# Side-chain changes in a minibinder against a DUF3037 protein

The target was a DUF3037 domain-containing protein from Sphingobacteriaceae.

Target sequence: MKKFQYQVLQFCPDKVTGEFLNVGIVVFDPTNQNLAYRILHKVGSIGQLFEQANTRYLIKQLNTIHTSLNKIKNAIERDKLGMNVFKSVDELTRKAFVRDDSALLFSDIRHSLDISIDHLVDYLGERMLTVGKIEIDQDIKSDKEVWTKMFKRYFDDRDISPLLSPRTVKTKYDEISFEHTWKNGHINFFESVNFDLQKEDTIKNKVRRWAGQIEELKTVGEELHLYILANMPDANDQMSEYISSFLSDKSSKDVRVDIVTLNEADSFVNDLKEEIVNHPS

Starting binder sequence: SQRVVVFFFLPSLPGTLKVTLDAADLPAIERWMREQVARYGGNFRFDFDFPDGQPSDELVEELFAIERSV

The predicted pose of the binder on its target:
Amino acid sequence: MKKFQYQVLQFCPDKVTGEFLNVGIVVFDPTNQNLAYRILHKVGSIGQLFEQANTRYLIKQLNTIHTSLNKIKNAIERDKLGMNVFKSVDELTRKAFVRDDSALLFSDIRHSLDISIDHLVDYLGERMLTVGKIEIDQDIKSDKEVWTKMFKRYFDDRDISPLLSPRTVKTKYDEISFEHTWKNGHINFFESVNFDLQKEDTIKNKVRRWAGQIEELKTVGEELHLYILANMPDANDQMSEYISSFLSDKSSKDVRVDIVTLNEADSFVNDLKEEIVNHPS
Amino acid sequence: SQRVVVFFFLPSLPGTLKVTLDAADLPAIERWMREQVARYGGNFRFDFDFPDGQPSDELVEELFAIERSV
């Protein structure tokens, strides 16, 4: 067992309540002069808990800290003569971070036993930095929350939301209701769908249900355009590609299907606004 | 006197218990740590924070020795 020191990088925007989120871990072995760290590069759920503008500044500061820690790590590794021996992790984190108005701070030094620096930083990362992941799952649990928390803002910002209206369509077998529709010669549907689910089998079943609904919509007898506003499982590139390919393959001349991700939302809604202005119904 | 914050990482759930104790009261620290191991069992971890300044190397070694003994 080896002895380590670590500090937790914390985002504490409300100093009065003292509420904070863990956004980084820095681990130091003073005996062997080794440094390891994990700094978050995505803070999606934090943006929903705190104002969106602060999120982008926070990510920039986290990337700056990460870059500084990498430079410090390399300098320690190059010091083969031991001319600069550090005794504590806070000597290093003070070099990496000059306090600003980002509400970031390092915790007090904590002392831990572990078999290796890499095992410790991975353990602490999994246990301490997953709070944001858990909060993401709670914040985005339903398709309705994909609309209200991810996509609605882009439609509101262009004054498109008042133009959308609920509509019921009759298929050969059923009546299907949609909350966000617009008609301009064909019927446009904007359906928010959460595919960022825990289990791959659950995702695949949801994709198959949507594929079945798309097939049923082909029996309506009108020209339809379905936009799926998707929250993708971004940590799983294979599953994201499966979702996009499977659903896009269901597109036809009677029912056109397009997948819109959050990264595409701003460009998509901008193009949609131009279409509405140029082709009013 | 110097304070120590003892963190106990729950073996089965994402969460941490903590207590603030007198760093000189090693029997009280050991008693609290043994209570957590007895209650929650499993693969446990204890980490130590010293809010009043850097501890002596001897104190840190004594706390790690307790952790290995529990």
């Amino acid at each position: 067992m080896k002895k380590f020191q670590y500090q937790v990088l914390q985002f504490c925007p409300d100093k009065v309540t003292g509420e904070f989120l863990n956004v980084g871990i820095v681990v130091f072995d003073p005996t062997n002069q080794n440094l390891a760290y994990r700094i978050l590069h995505k803070v999606g759920s934090i943006g929903q808990l705190f104002e969106q503008a602060n999120t982008r500044y926070l990510i920039k500061q986290l990337n700056t800290i990460h870059t500084s820690l990498n430079k410090i790590k390399n300098a320690i590794e190059r010091d083969k003569l031991g001319m600069n021996v550090f005794k504590s992790v806070d000597e290093l984190t003070r070099k990496a971070f000059v306090r600003d108005d980002s509400a970031l701070l390092f915790s007090d030094i904590r002392h831990s036993l572990d078999i290796s620096i890499d095992h410790l930083v991975d353990y602490l990362g999994e246990r301490m930095l997953t709070v944001g992941k858990i909060e993401i799952d709670q914040d985005i649990k339903s398709d309705k929350e994909v609309w209200t928390k991810m996509f609605k803002r882009y439609f509101d910002d262009r004054d498109i939301s008042p133009l959308l209206s609920p509509r019921t369509v009759k298929t050969k077998y059923d009546e299907i209701s949609f909350e966000h529709t617009w008609k301009n010669g064909h019927i446009n549907f904007f359906e928010s769908v959460n595919f960022d689910l825990q289990k791959e089998d659950t995702i695949k079943n949801k994709v198959r249900r949507w594929a079945g609904q798309i097939e049923e919509l082909k029996t309506v007898g009108e020209e339809l355009h379905l936009y799926i506003l998707a929250n993708m499982p971004d940590a799983n590139d294979q599953m994201s590609e499966y979702i996009s390919s499977f659903l896009s393959d269901k597109s036809s001349k009677d029912v056109r299907v397009d997948i819109v991700t959050l990264n595409e939302a701003d460009s998509f809604v901008n193009d949609l606004k131009e279409e509405i202005v140029n082709h009013p119904s | 006197s110097q304070r120590v914050v003892v963190f106990f990482f729950l073996p089965s759930l994402p969460g941490t218990l903590k207590v603030t104790l007198d760093a000189a009261d090693l029997p009280a620290i050991e008693r609290w740590m043994r209570e957590q191991v007895a209650r929650y069992g499993g693969n446990f971890r204890f980490d130590f924070d010293f809010p009043d300044g850097q501890p002596s190397d001897e104190l840190v070694e004594e706390l790690f020795a307790i952790e290995r003994s529990v």

All structures and outcomes here were computed, and none was tested in the laboratory.

## 1. p.Phe9Gln

Binder Phe9, on the first strand, rested against target Tyr123, Leu124 and Met128. Mutating it to glutamine was a large predicted loss for binding relative to the starting design. The mutant had no reliable bound structure, but a flexible polar amide was probably a poor substitute for an aromatic ring on this hydrophobic patch.

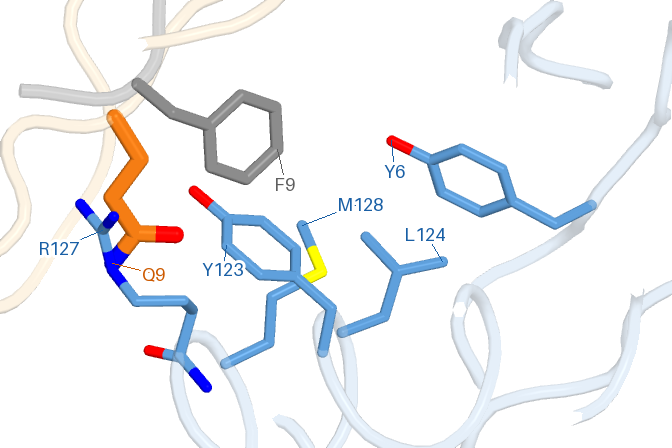
The p.Phe9Gln mutant overlaid on the earlier pose, with the old side chain gray, the new one orange, and target residues including Tyr123, Leu124 and Met128 blue. Only one of the repeated predictions is pictured each time, with dashes for its possible hydrogen bonds; the text goes by what most predictions agree on, which may be fewer bonds.

## 2. p.Leu13Tyr

Tyrosine replaced binder Leu13, a loop residue whose backbone hydrogen-bonded to target Arg127. Carrying p.Leu13Tyr, the binder was predicted to bind much like the running best, and the mutation was dropped. Tyr13 kept the backbone bond, touched target Arg153 and Tyr154, and hydrogen-bonded to target Asp157, while binder Arg68 met target Leu113. The contacts did not explain why these additions brought no benefit.

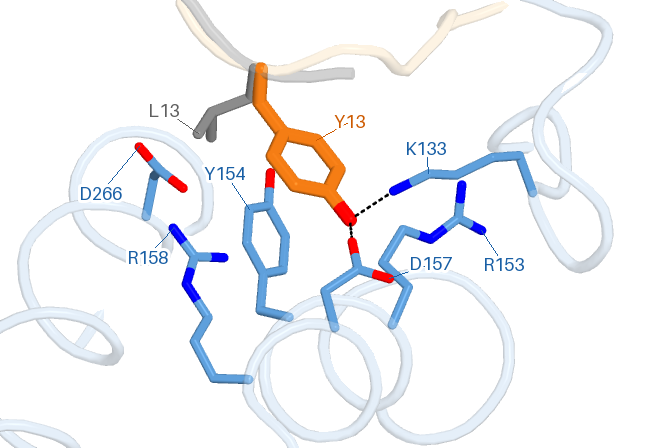
The p.Leu13Tyr site near target Arg153, Tyr154 and Asp157, with the old binder overlaid.

## 3. p.Phe64Trp

Binder Phe64, on the second helix, lay against target Lys3, His111, Ser112 and Leu113. Tryptophan here gave a far poorer predicted binder than the running best. No dependable pose emerged, perhaps because the larger double ring did not fit where a phenyl ring had.

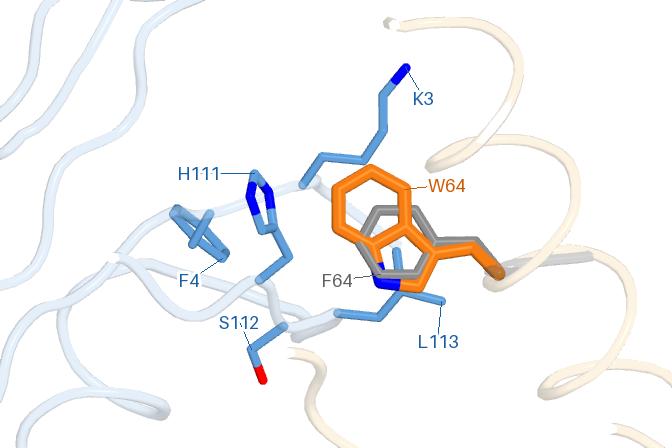
The p.Phe64Trp mutant overlaid on the earlier pose, beside target Lys3, His111, Ser112 and Leu113.

## 4. p.Phe9Leu

Leucine took the place of binder Phe9, which contacted target Tyr123, Leu124 and Met128. Against the running best, p.Phe9Leu lost heavily on predicted binding, and its placement was uncertain. Read alongside the glutamine mutant, this suggested that hydrophobicity alone was insufficient and that the patch needed the ring's broad, flat face.

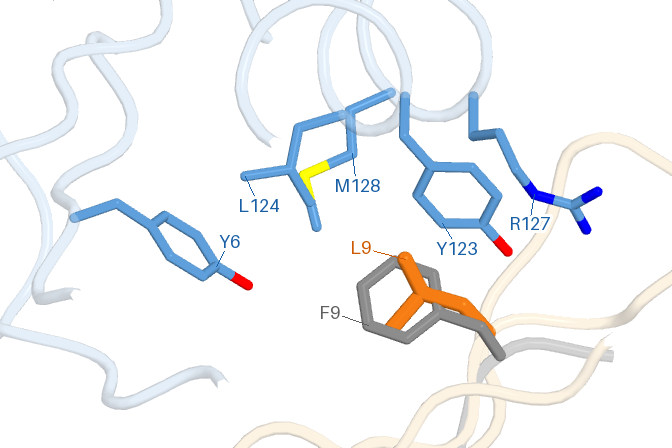
The p.Phe9Leu site with target Tyr123, Leu124 and Met128.

## 5. p.Phe64Arg

This mutation put arginine where binder Phe64 had met target Lys3 and the stretch from His111 to Leu113. Engineered into the running best, it was predicted to loosen binding greatly. The complex could not be modelled with confidence. Arginine probably sacrificed the ring's fit, and it may also have been repelled by target Lys3.

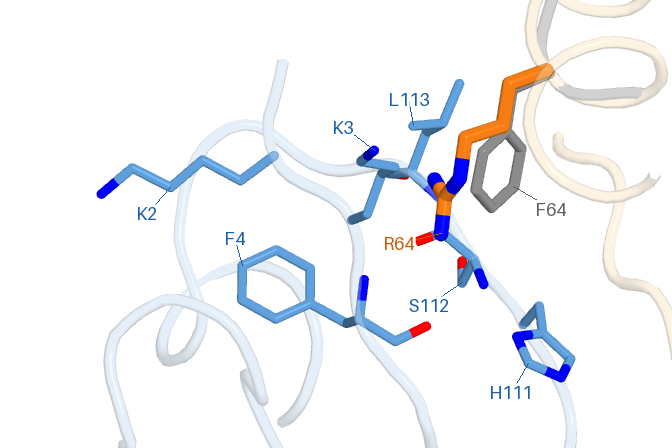
The p.Phe64Arg mutant overlaid on the earlier pose, near target Lys2, Lys3, His111 and Leu113.

## 6. p.Glu61Val

Binder Glu61, on the second helix, lay along target Lys3 and formed a salt bridge with it. The change to valine was a severe loss for computed binding and left no trustworthy pose. Short, uncharged valine cannot form that bridge, and its branching near the backbone suits helices poorly, so either effect may have contributed.

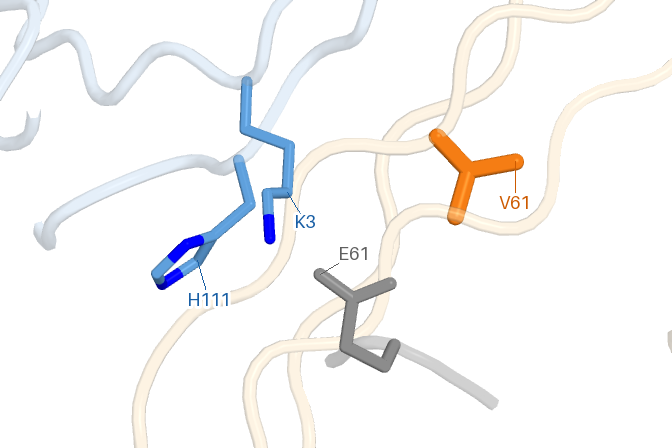
The p.Glu61Val mutant overlaid on the earlier pose, with target Lys3 and His111.

## 7. p.Phe64Leu

Leucine offered a smaller hydrophobic group in place of binder Phe64, which covered target Lys3, His111, Ser112 and Leu113. Carrying it, the binder was expected to be much weaker than the running best, still the starting design. Its position on the target was unresolved. With larger, charged and smaller replacements all disfavored, the site appeared to select for phenylalanine's particular shape.

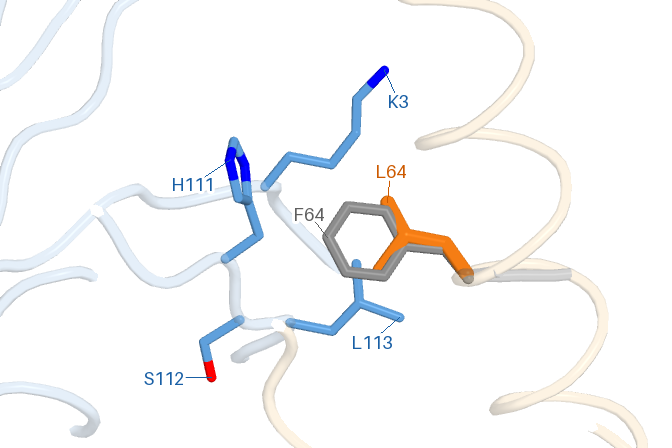
The p.Phe64Leu mutant overlaid on the earlier pose, against target Lys3, His111, Ser112 and Leu113.

## 8. p.Val60Leu

Binder Val60, on the second helix, only grazed target His111. Leucine here made a better predicted binder, and this mutant became the running best. Leu60 settled against target His111, probably because its extra length closed a gap. Elsewhere, binder Gln54 gained a hydrogen bond to the same histidine and binder Leu17 reached target Gln138, while binder Leu13 lost its backbone bond to target Arg127.

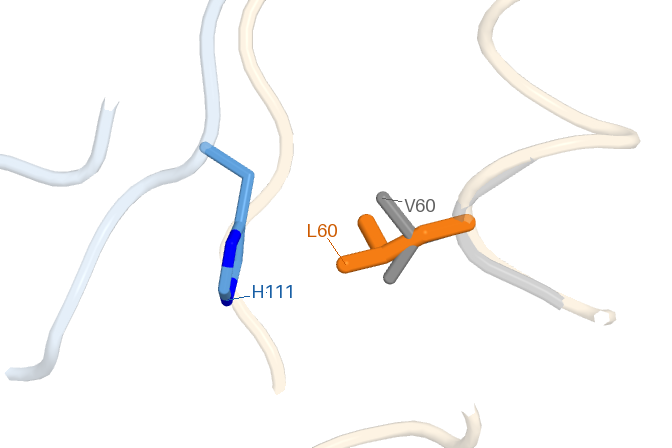
The p.Val60Leu site beside target His111, with the old binder overlaid.

## 9. p.Trp32Ala

Binder Trp32, on the first helix, hydrogen-bonded to target Gln138 before being cut back to alanine. Against the running best, p.Trp32Ala lost on predicted binding and was set aside. Ala32 made no consistent target contact, although the bond between binder Leu13 and target Arg127 returned. The missing tryptophan hydrogen bond was a plausible cause, and removing so large a ring may also have unsettled the binder's own packing.

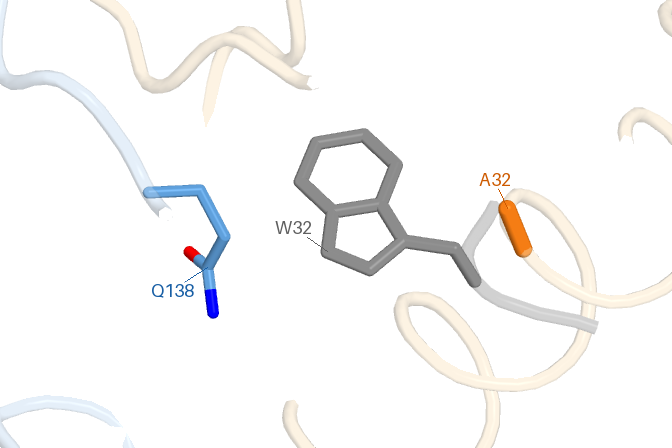
The p.Trp32Ala site with target Gln138.

## 10. p.Leu10Ala

Binder Leu10, in a loop, hydrogen-bonded to target Arg127 through its backbone. Introduced into the running best, p.Leu10Ala tightened modelled binding and was carried forward with p.Val60Leu. Ala10 kept that bond, and further backbone bonds formed from binder Leu13 and Gly15 to target Arg127 and from binder Pro14 to target Lys133. Binder Leu17 lost touch with target Gln138. The smaller side chain may have let the loop lie more closely against the target.

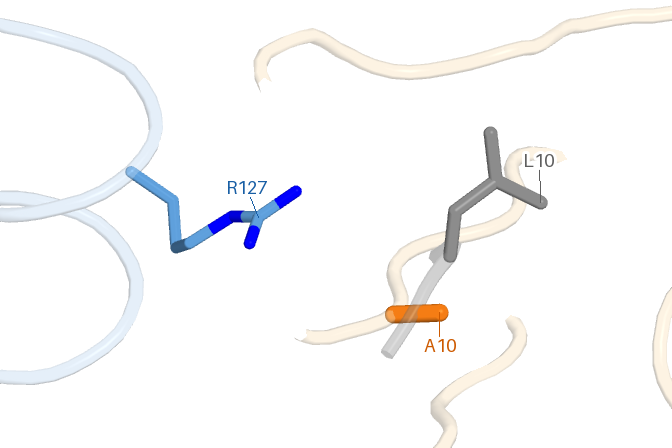
The p.Leu10Ala site with target Arg127.

## 11. p.Arg68Glu

Binder Arg68, near the end of the second helix, just brushed target Leu113. Reversing its charge with glutamate was binding-neutral in the prediction, so arginine stayed. Glu68 leaned on target Leu113, but charge seemed to matter little beside this nonpolar neighbor.

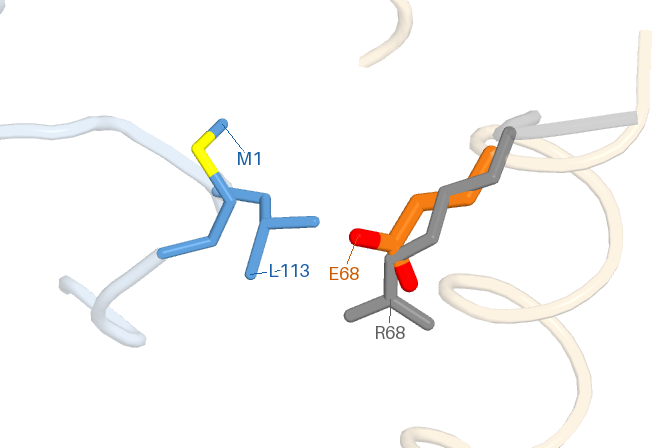
The p.Arg68Glu site with target Met1 and Leu113.

## 12. p.Asp49Ala

Binder Asp49, on the third strand, touched target Asp108, another acidic residue. With p.Asp49Ala, the binder was predicted to be stronger than the running best and took its place. Ala49 contacted target Arg110, and binder Pro55 came against target His111. Relief of repulsion between neighboring negative charges was the likeliest explanation.

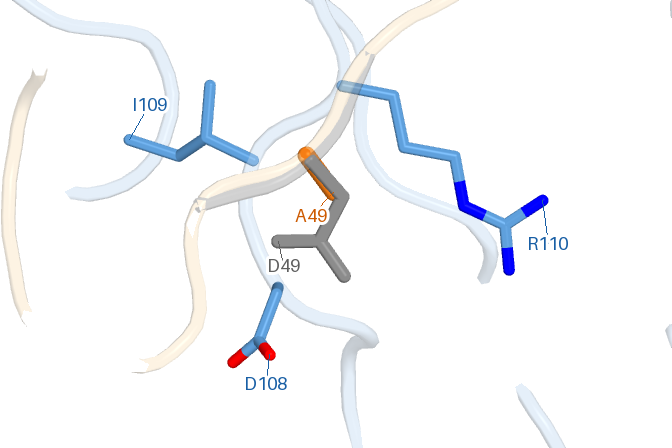
The p.Asp49Ala site near target Asp108, Ile109 and Arg110, with the old binder overlaid.

## 13. p.Asp47Phe

Binder Asp47, also on the third strand, touched and hydrogen-bonded to target Tyr6 and Ser112. Phenylalanine here yielded a much poorer computed binder than the running best. Its ring touched both residues and reached target Leu120, Tyr123 and Leu124, but the hydrogen bonds disappeared. Binder Phe9 also lost target Leu124, while binder Pro14 gained target Asn263. The added hydrophobic contact probably could not repay depriving the target's hydroxyl groups of their partner.

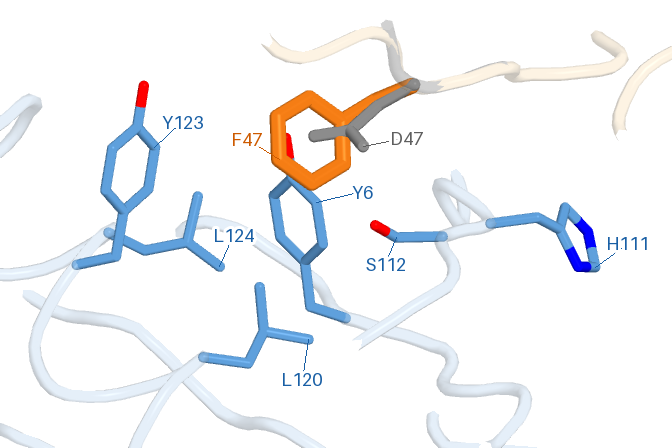
The p.Asp47Phe site among target Tyr6, Ser112, Leu120, Tyr123 and Leu124, with the old binder overlaid.

## 14. p.Leu17Val

Valine replaced binder Leu17, which sat on the second strand against target Ile136. Against the running best, p.Leu17Val roughly tied on predicted binding and was not kept. Val17 retained target Ile136 and added target Gln138, suggesting that either aliphatic side chain could serve.

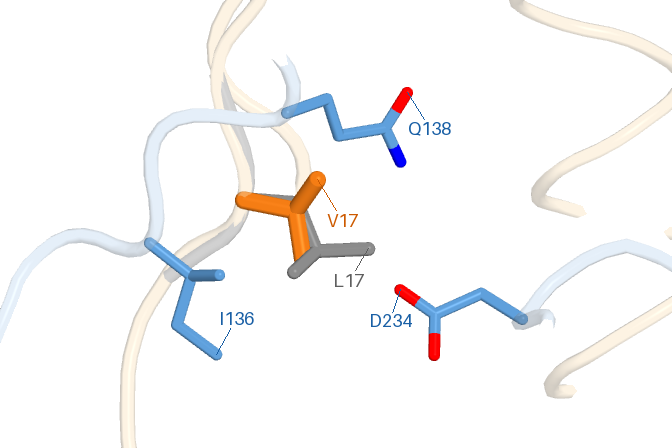
The p.Leu17Val site near target Ile136 and Gln138, with the old binder overlaid.

## 15. p.Val19Tyr

Binder Val19, farther along the second strand, contacted target Gln138. Built into the running best, p.Val19Tyr roughly preserved predicted binding and was not adopted. The binder shifted, leaving Tyr19 without a lasting target contact. Binder Phe9 lost target Leu124, and binder Thr16 lost its contact with target Glu135 and its backbone pairing with target Ile136. Why these losses cost so little was unclear.

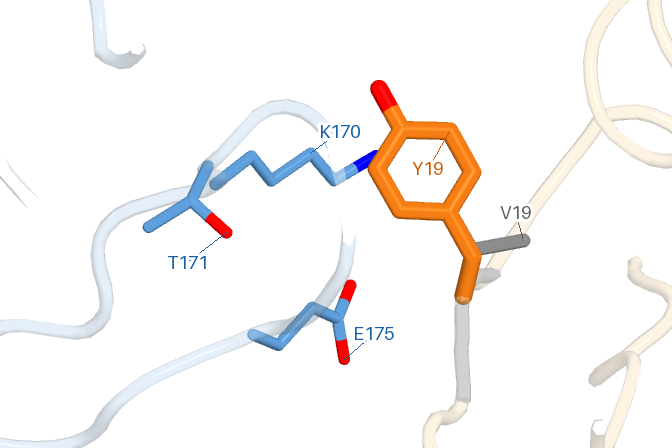
The p.Val19Tyr site with target Lys170, Thr171 and Glu175, with the old binder overlaid on the new pose.

## The final design and what the target wants

The best design combined p.Leu10Ala, p.Asp49Ala and p.Val60Leu. It was predicted to bind far better than the starting design, through a confidently modelled interface.

Final binder sequence: SQRVVVFFFAPSLPGTLKVTLDAADLPAIERWMREQVARYGGNFRFDFAFPDGQPSDELLEELFAIERSV

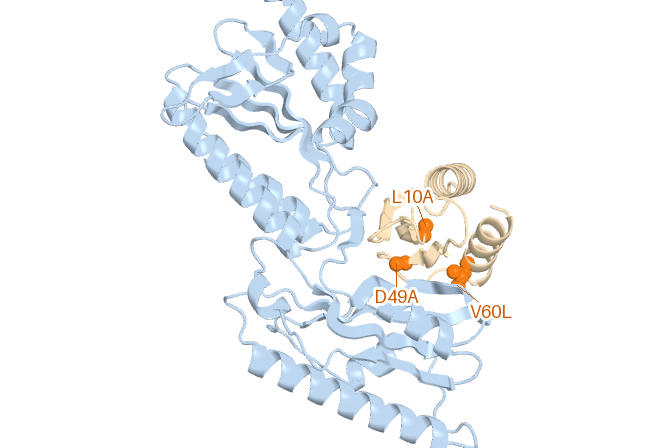
The final complex, with the target pale blue, the binder pale orange and the side chains that differ from the start as orange spheres.

The predictions favored phenylalanine at binder position 9, against the target helix bearing Tyr123, Leu124 and Met128, and at binder position 64, against target Lys3 and His111 to Leu113. They favored acidic side chains where these had partners: binder Glu61 with target Lys3, and binder Asp47 with target Tyr6 and Ser112. They also preferred leucine at binder position 60 to reach target His111, a small neutral residue at binder position 49 near target Asp108, and alanine at position 10 in the binder loop that met target Arg127.

The modelled interface also included backbone pairing of binder Thr16 and Lys18 with target Ile134, Ile136 and Gln138, and a salt bridge from binder Arg45 to target Asp114, although these binder residues were never mutated. Binder positions 13, 17, 19 and 68 tolerated the replacements tried.

The predictions argued against replacing binder Phe9 or Phe64, truncating binder Trp32, trading a partnered acid for a hydrophobic group, or leaving a negative charge beside target Asp108.